The binder covers a surface of a DUF3143 domain-containing protein from Synechococcales that is built from two loops, one largely nonpolar and one acidic, together with neighbouring helices and a short stretch of strand. The binder is a 125-residue nanobody, and numbering runs sequentially along each chain. All structures and outcomes are computed rather than measured, so every effect on binding is a prediction.

Target sequence: MTFSGSLEELSALVQQLGLPCHWEHKGAFELCVFDDGVSNLKLNWWPETGALRLVGDPEQRVDVERRLAELLAG

Starting design: QVQLVESGGGSVQAGGSLRLSCAASGNLSGFISAGWFRQGPGKEREGVASITVPTGLAYYTDSVKGRFTISQDNAKNTIYLQMNSLKPEDTAMYFCAGTIPLDPSPIKFQYERYWGRGTQVTVSS

Modelled complex:
């Protein structure tokens, strides 16, 4: 899964997932830490390549990955 | 000011069911997330279930998966927790929580969490 654009554009798309989050700069990538108190999901974005990686419990990731892919296509 | 009021708590035997309700004083569409937390005797408060308000995606802690279902009714500004196959370990004060964005900036996204007063659930063996 990839995203080409600015962090600001990516964050606006991620907010449409409906999960509270905050962003942390980690040098080579940006980290979105979701803070809903339950899911324990994180999203990594590498601006150089556009790579997006959702990290967390596989069962919880599937629906979020699907929804994020829909937002990226739209 | 947003207020959250829980109801539906009580005492049941193991294997029983309860449905918790959380009524919001404001419009649910203002929340980005809502959920249920619980605090058992001598334990820290833990997340139980959450729902994304715009998209309706539900998340559950491992100990309740398959037994609990979170849902929302936007017409009634209410979040529900259906609790089936209850165990004594589920005994806790259950709190409703909702999250509202404070800052529209997508990068400096900040939020405030509002809490209900709690409703007691007691499951006897």
């Amino acid at each position: 899964m990839t995203f080409s654009g600015s962090l600001e554009e990516l964050s606006a798309l991620v907010q449409q997932l409906g999960l509270p989050c905050h962003w942390e700069h980690k040098g080579a990538f940006e980290l979105c830490v979701f803070d809903d108190g339950v899911s324990n999901l994180k999203l990594n974005w590498w601006p150089e390549t556009g790579a997006l990686r959702l990290v967390g419990d596989p069962e919880q990731r599937v629906d979020v990955e699907r929804r994020l892919a829909e937002l990226l296509a739209g | 000011q947003v207020q959250l009021v829980e109801s539906g708590g009580g005492s049941v035997q193991a294997g029983g069911s309860l449905r918790l309700s959380c009524a919001a004083s404001g419009n649910l569409s203002g929340f980005i997330s809502a959920g249920w937390f619980r605090q058992g005797p001598g334990k820290e408060r833990e997340g139980v279930a959450s729902i994304t308000v715009p998209t309706g995606l539900a998340y559950y802690t491992d100990s309740v998966k398959g037994r609990f279902t979170i849902s929302q009714d936007n017409a009634k500004n209410t979040i529900y927790l259906q609790m089936n196959s209850l165990k004594p370990e589920d005994t806790a004060m259950y709190f409703c929580a909702g999250t509202i964005p404070l800052d529209p900036s997508p990068i400096k996204f900040q939020y405030e969490r509002y809490w209900g007063r709690g409703t007691q659930v007691t499951v006897s063996s």

At the start, binder Tyr59 in CDR2 lies against target Leu19, Val38, Ser39, Gln60 and Val64, while binder Ile32, Ser33, Thr99 and Tyr111 surround target Pro20. Binder Ser50 and Arg113 hydrogen-bond to the acidic loop at Asp36 and Asp35, respectively, and CDR3 reaches the target helix bearing Glu8, Ser11 and Gln15. Each variant is made from the working design, the best up to that point, and compared with it. Substitutions always refer to the binder.

As modelled, the combination of L57H, T99I, I107A and F109P is a gain for binding. Leu57 rested against target Asp63, whereas His57 hydrogen-bonds to target Arg67, as binder Thr55 and Tyr59 now also do. Ile99 stays on target Pro20, while Ala107 and Pro109 leave target Glu8 and Gln15 for Trp23, which the alanine only grazes. Binder Tyr111 switches its hydrogen bond from target Asp35 to the Cys21 backbone. The bonds around Arg67 plausibly help, although no substitution is tested alone. This variant becomes the working design.

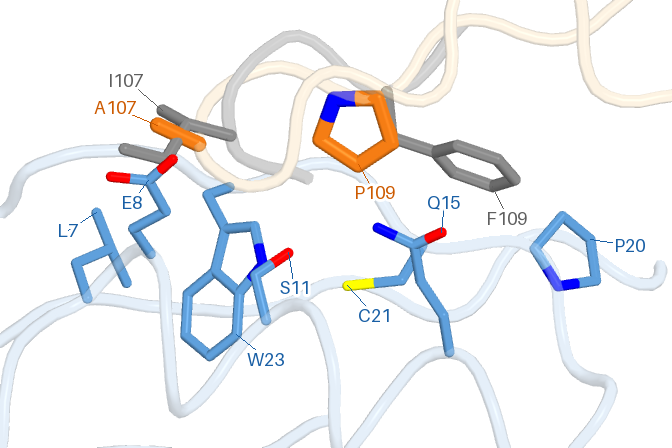
F109P and I107A near target Glu8, Gln15 and Trp23, with old side chains gray, new ones orange and target residues blue. These views use one predicted model apiece and draw its polar contacts as dashes; the description keeps to bonds found in a majority of the models.

It would seem that I32F, S33M, Y59M and Y111I leave predicted affinity much lower. The variant cannot be placed reliably, so its contacts are unknown. Larger side chains at binder positions 32 and 33 may crowd target Pro20, and neither replacement for tyrosine offers a ring or hydroxyl.

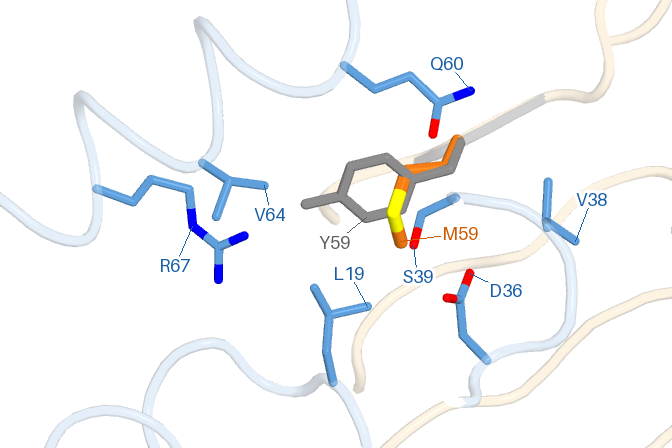
Y59M, overlaid on the earlier pose, near target Leu19, Gln60 and Arg67.

The computed effect of S50T, P106E, P109L and R113P on binding is strongly negative. No dependable complex emerges. Proline cannot reproduce the salt bridge from binder Arg113 to target Asp35, and Glu106 would bring a like charge toward target Glu8. The contacts of binder Ser50 with Asp36 and Pro109 with Trp23 may also be disturbed.

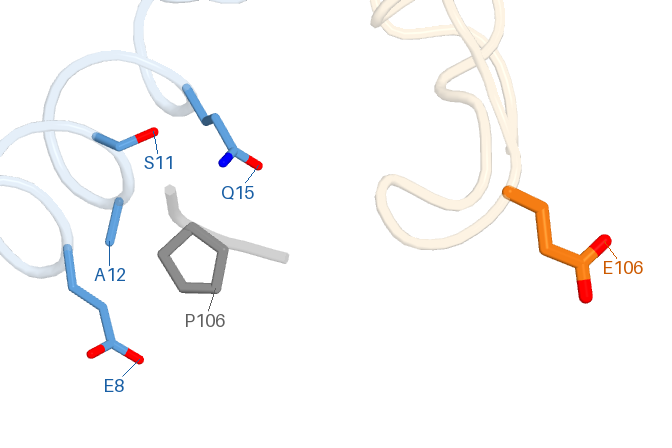
P106E, overlaid on the earlier pose, near target Glu8, Ser11 and Gln15.

The predicted interaction between the target and the variant carrying Y59Q and Y111R suffers badly. Its placement is uncertain. Both substitutions exchange a ring for a flexible polar chain, which probably covers nonpolar target Leu19, Pro20 and Val64 less well.

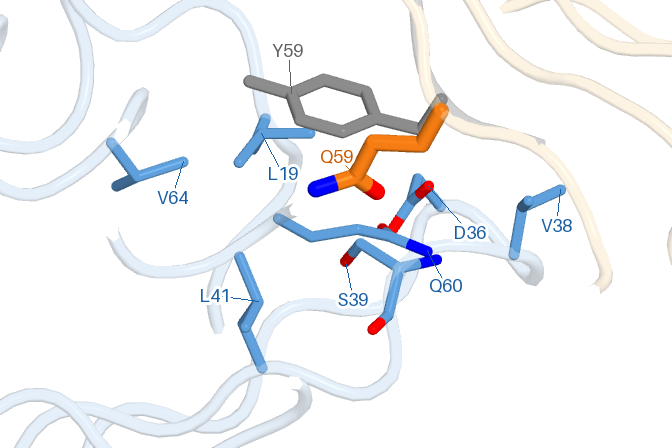
Y59Q, overlaid on the earlier pose, near target Leu19, Gln60 and Val64.

By the model's reckoning, the variant with P54Q and Y111Q is a far weaker binder than the working design. It finds no well-defined position. Binder Pro54 only brushed target Gly18, whereas Tyr111 lay against target Pro20 and Cys21, making the lost tyrosine the likelier cause, though proline may also shape CDR2.

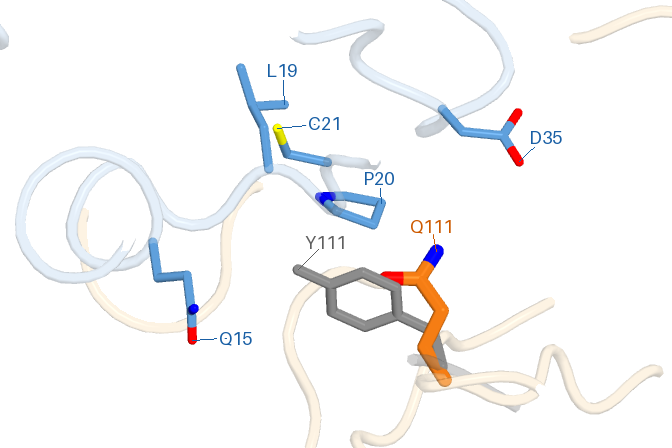
Y111Q, overlaid on the earlier pose, near target Pro20 and Cys21.

In the prediction, pairing T55V with Y59L is a loss for binding. Both hydroxyls that bonded to target Arg67 disappear. Val55 makes no lasting contact, and Leu59 keeps target Leu19 and Gln60 but gives up Ser39 and Val64. The bond from binder Ser50 to target Asp36 also goes. Purely nonpolar side chains appear to be a poor match for this partly polar patch.

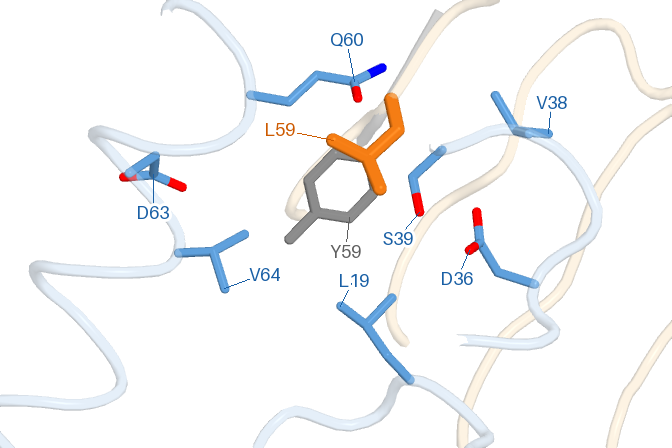
Y59L near target Leu19, Ser39, Gln60 and Val64.

G30K and H57R would seem to leave modelled affinity far lower. No trustworthy arrangement is found. Binder Gly30 had no persistent partner, but His57 bonded to target Arg67, and an arginine in its place could repel that residue. Replacing the glycine might also strain CDR1.

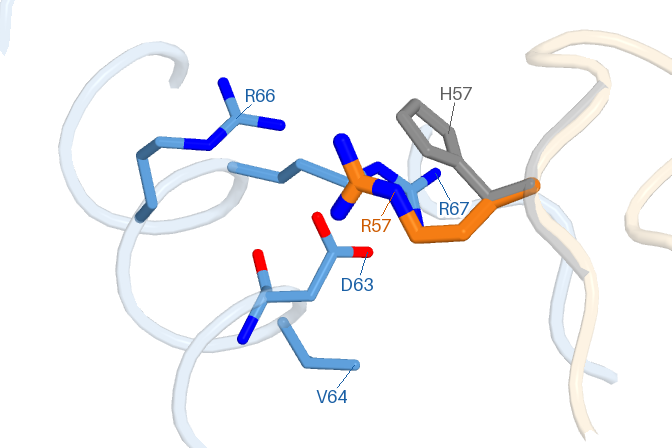
H57R, overlaid on the earlier pose, near target Asp63, Arg66 and Arg67.

The expected effect of P104S and P109G on binding is roughly neutral. Binder position 104 has no regular contact before or after. Gly109 trades the proline's contact with target Trp23 for a backbone hydrogen bond to His22, and binder Pro106 shifts its nonpolar contact from target Glu8 to Ser11. These exchanges may cancel, and neither substitution is kept.

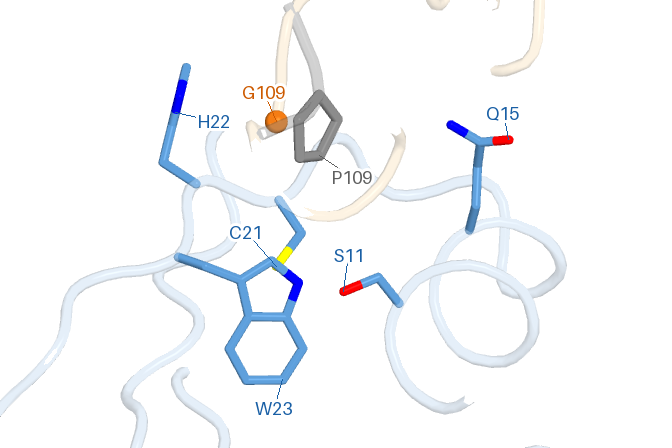
P109G near target His22 and Trp23.

The modelled interaction between the target and the variant carrying I32V and T55D benefits. Ile32 lay against target Gly18, Leu19 and Pro20, whereas Val32 merely skims Gly18. Asp55 loses the threonine's hydrogen bond and makes only glancing contact with target Arg67. The contacts do not explain the gain, although longer-range attraction between aspartate and arginine may contribute. Both substitutions enter the working design.

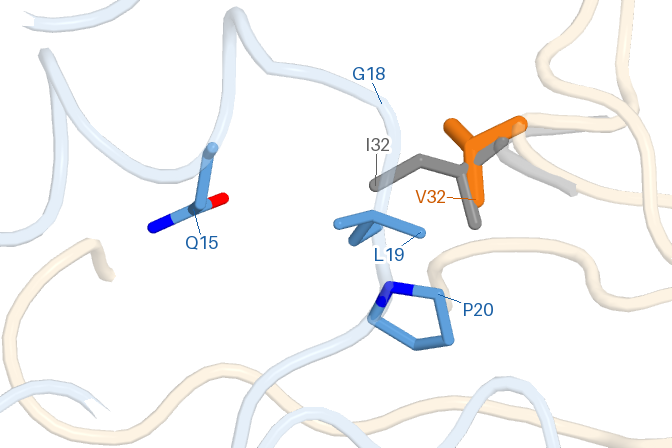
I32V near target Gly18, Leu19 and Pro20.

The variant with S33G, S50R, D55S and Y111R is computed to be a much weaker binder than the working design. Its geometry is unresolved. Binder Ser33 and Asp55 made only marginal contacts, but small Ser50 fitted against target Asp36 and Val38. Arginine may be too bulky there despite its complementary charge, and the Tyr111 ring on target Pro20 is lost as well.

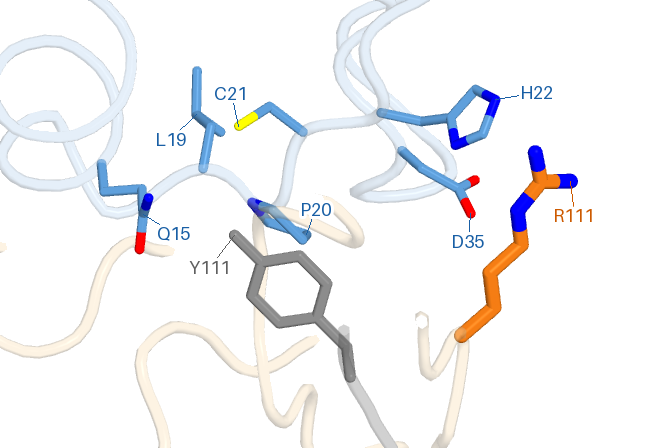
Y111R, overlaid on the earlier pose, near target Pro20, Cys21 and Asp35.

As modelled, V32A with Y59E is a large loss for binding. No convincing complex forms. Binder Val32 had little contact to lose, so the more probable cause is Glu59, which would put a charge where a ring covered target Leu19 and Val64, in an already acidic neighbourhood.

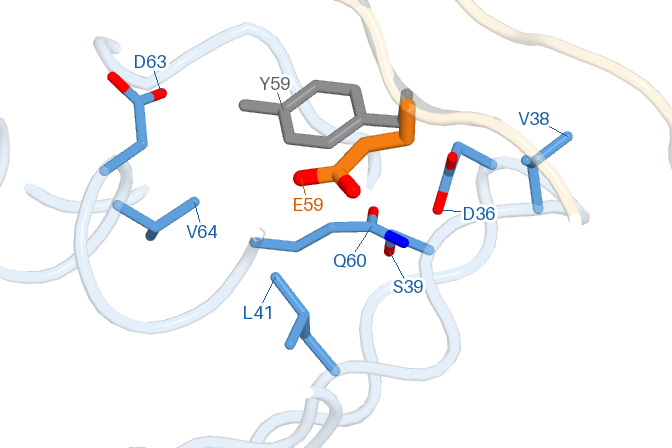
Y59E, overlaid on the earlier pose, near target Asp36, Asp63 and Val64.

It appears that S105Q and Y111F leave predicted affinity lower. Phe111 still sits against target Pro20 and Cys21 but lacks the hydrogen bond to the Cys21 backbone, and Gln105 loses the serine's faint contact with target Gln15. Binder Tyr59 gains a bond to target Asp63. The missing hydroxyl may matter, but its effect cannot be separated from that of S105Q.

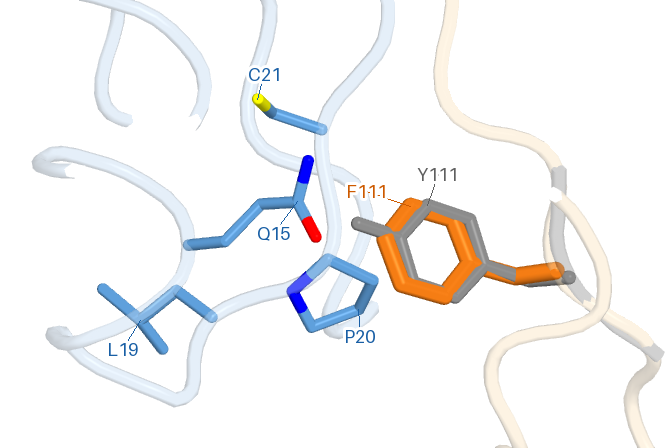
Y111F near target Pro20 and Cys21.

The predicted effect of T52I, H57R, I99V and A107V on binding is strongly negative. The new contacts cannot be assigned. Arg57 would again face target Arg67, consistent with repulsion, but the other substitutions also add bulk beside target Gly18, trim the side chain on Pro20 and enlarge the one near Glu8 and Ser11.

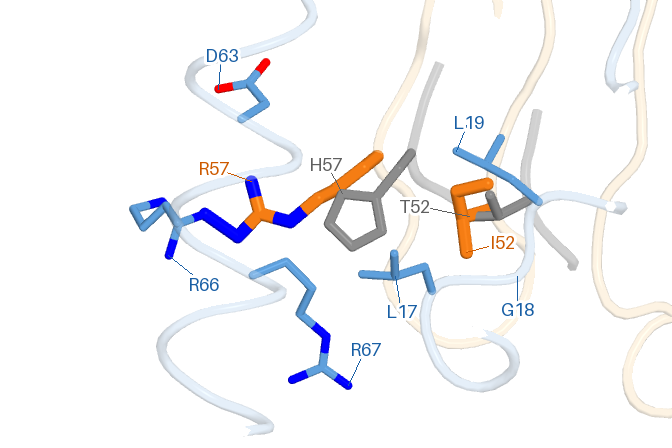
H57R and T52I near target Gly18, Leu19 and Arg67.

The computed interaction between the target and the variant carrying S33N and T52I suffers. Locally, contact increases: Asn33 bonds to the target Gly18 backbone and rests on Pro20, both of which serine only grazed, and Ile52 adds target Leu19 to Gly18. However, binder His57 and Tyr59 lose their bonds to target Arg67, and Tyr111 loses its bond to Cys21. The larger side chains may nudge the binder out of register.

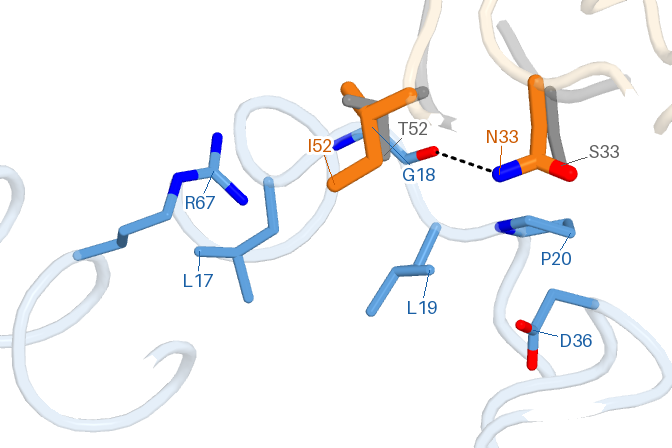
T52I and S33N near target Gly18, Leu19 and Pro20.

By the model's reckoning, the variant with P106V and R113P is a weaker binder than the working design. It sits differently on the target. Pro106 lay along the helix from target Glu8 to Gln15, whereas Val106 only brushes target Thr49. Pro113 loses the arginine's salt bridge and hydrogen bond to target Asp35. Either loss could underlie the shift.

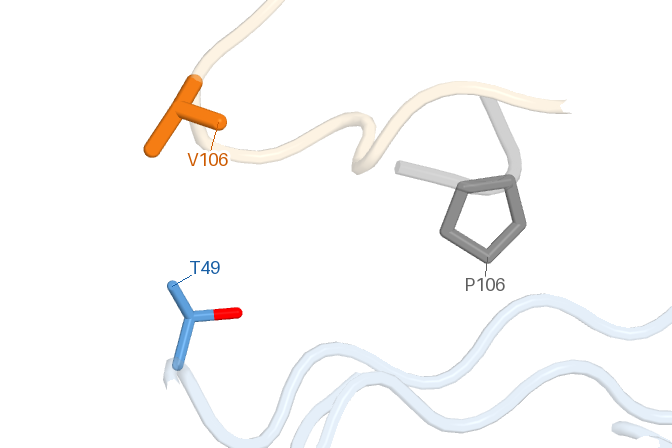
P106V near target Thr49, with the old binder overlaid on the new pose.

In the prediction, the set of S50M, H57N, Y59V and Y111F is a major loss for binding. No reliable placement results. The substitutions remove hydroxyls from the binder residues that bonded to target Asp36, Arg67 and Cys21, and also replace the histidine against Arg67, so several attachments probably weaken at once.

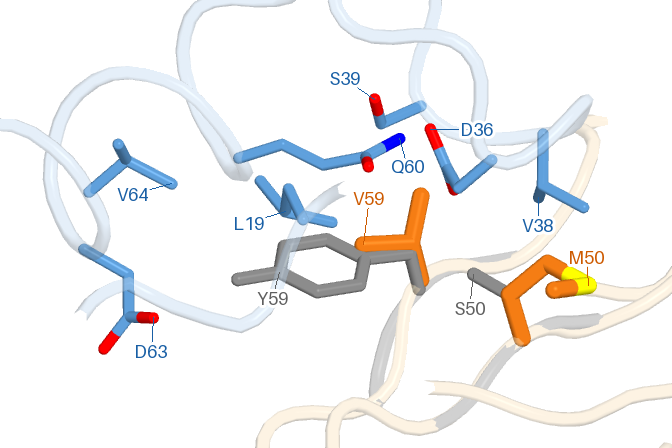
Y59V and S50M, overlaid on the earlier pose, near target Leu19, Asp36 and Val38.

It would seem that V32I, Y59R, P109V and Y111D leave expected affinity much lower. The bound arrangement is uncertain. V32I restores the starting residue, and P109V alters a contact with target Gln15 and Trp23. The charges replacing both tyrosines are probably more disruptive, with Arg59 near target Arg67 and Asp111 against nonpolar target Pro20.

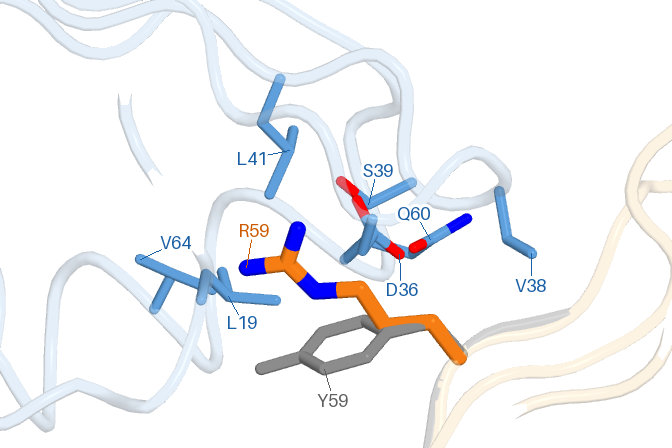
Y59R, overlaid on the earlier pose, near target Leu19, Gln60 and Val64.

The modelled effect of P106H and K108F on binding is positive. Lys108 had no stable contact, whereas Phe108 lies against target Leu7, Glu8, Ser11 and Trp23, where leucine and tryptophan offer a suitable surface for a ring. His106 keeps only the backbone bond to target Gln15, while the binder Ala107 backbone gains bonds to Ser11 and Gln15. These additions apparently outweigh the lost contact of binder Pro109 with Trp23 and the lost bond from Tyr111 to Cys21. Both substitutions are carried forward.

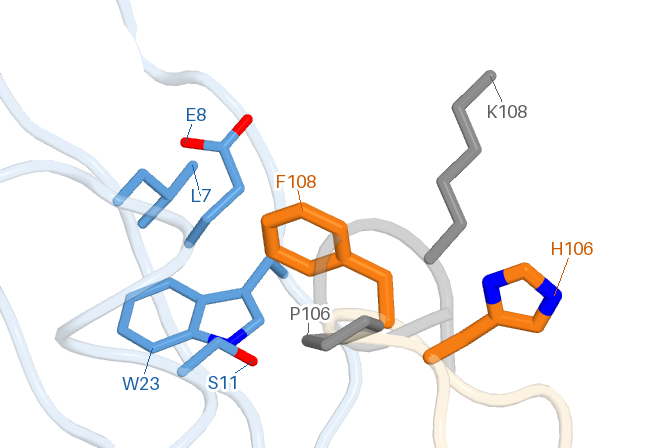
P106H and K108F near target Leu7, Glu8, Ser11 and Trp23, with the old binder overlaid on the new pose.

The best design overall carries I32V, T55D, L57H, T99I, P106H, I107A, K108F and F109P. It is predicted to bind far better than the starting design, with moderate confidence in the modelled interface.

Final design: QVQLVESGGGSVQAGGSLRLSCAASGNLSGFVSAGWFRQGPGKEREGVASITVPDGHAYYTDSVKGRFTISQDNAKNTIYLQMNSLKPEDTAMYFCAGIIPLDPSHAFPQYERYWGRGTQVTVSS

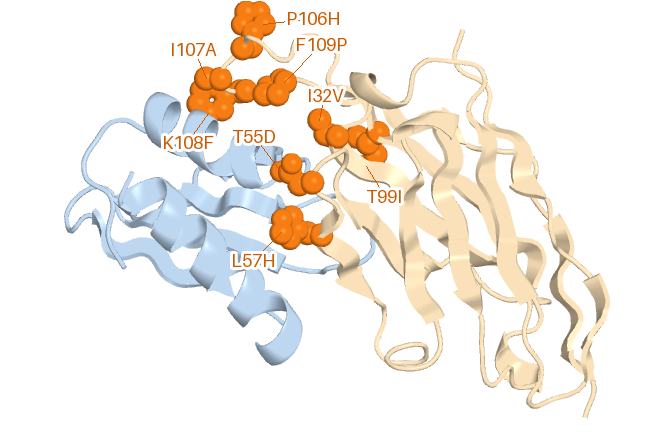
The whole final complex, with the target pale blue, the binder pale orange and side chains that differ from the start as orange spheres.

For this target, the predictions favor aromatic side chains at three binder positions: Tyr59 over target Leu19 and Val64, Tyr111 on Pro20, and Phe108 against Leu7 and Trp23. Every variant replacing either tyrosine fares worse, although substitutions always come in groups and individual roles remain inferences. Around these rings, the favored design places uncharged hydrogen-bonding partners, His57 and Tyr59, at target Arg67, a small Ser50 at Asp36, and the CDR3 backbone along Ser11 and Gln15. Positive charge meets the target's acids through binder Arg113 at Asp35 and the unvaried framework Lys65 at Asp57 and Glu59. The predictions argue against charged or aliphatic replacements for the tyrosines, arginine at binder position 57, proline at 113, and added bulk at 33, 50 and 52.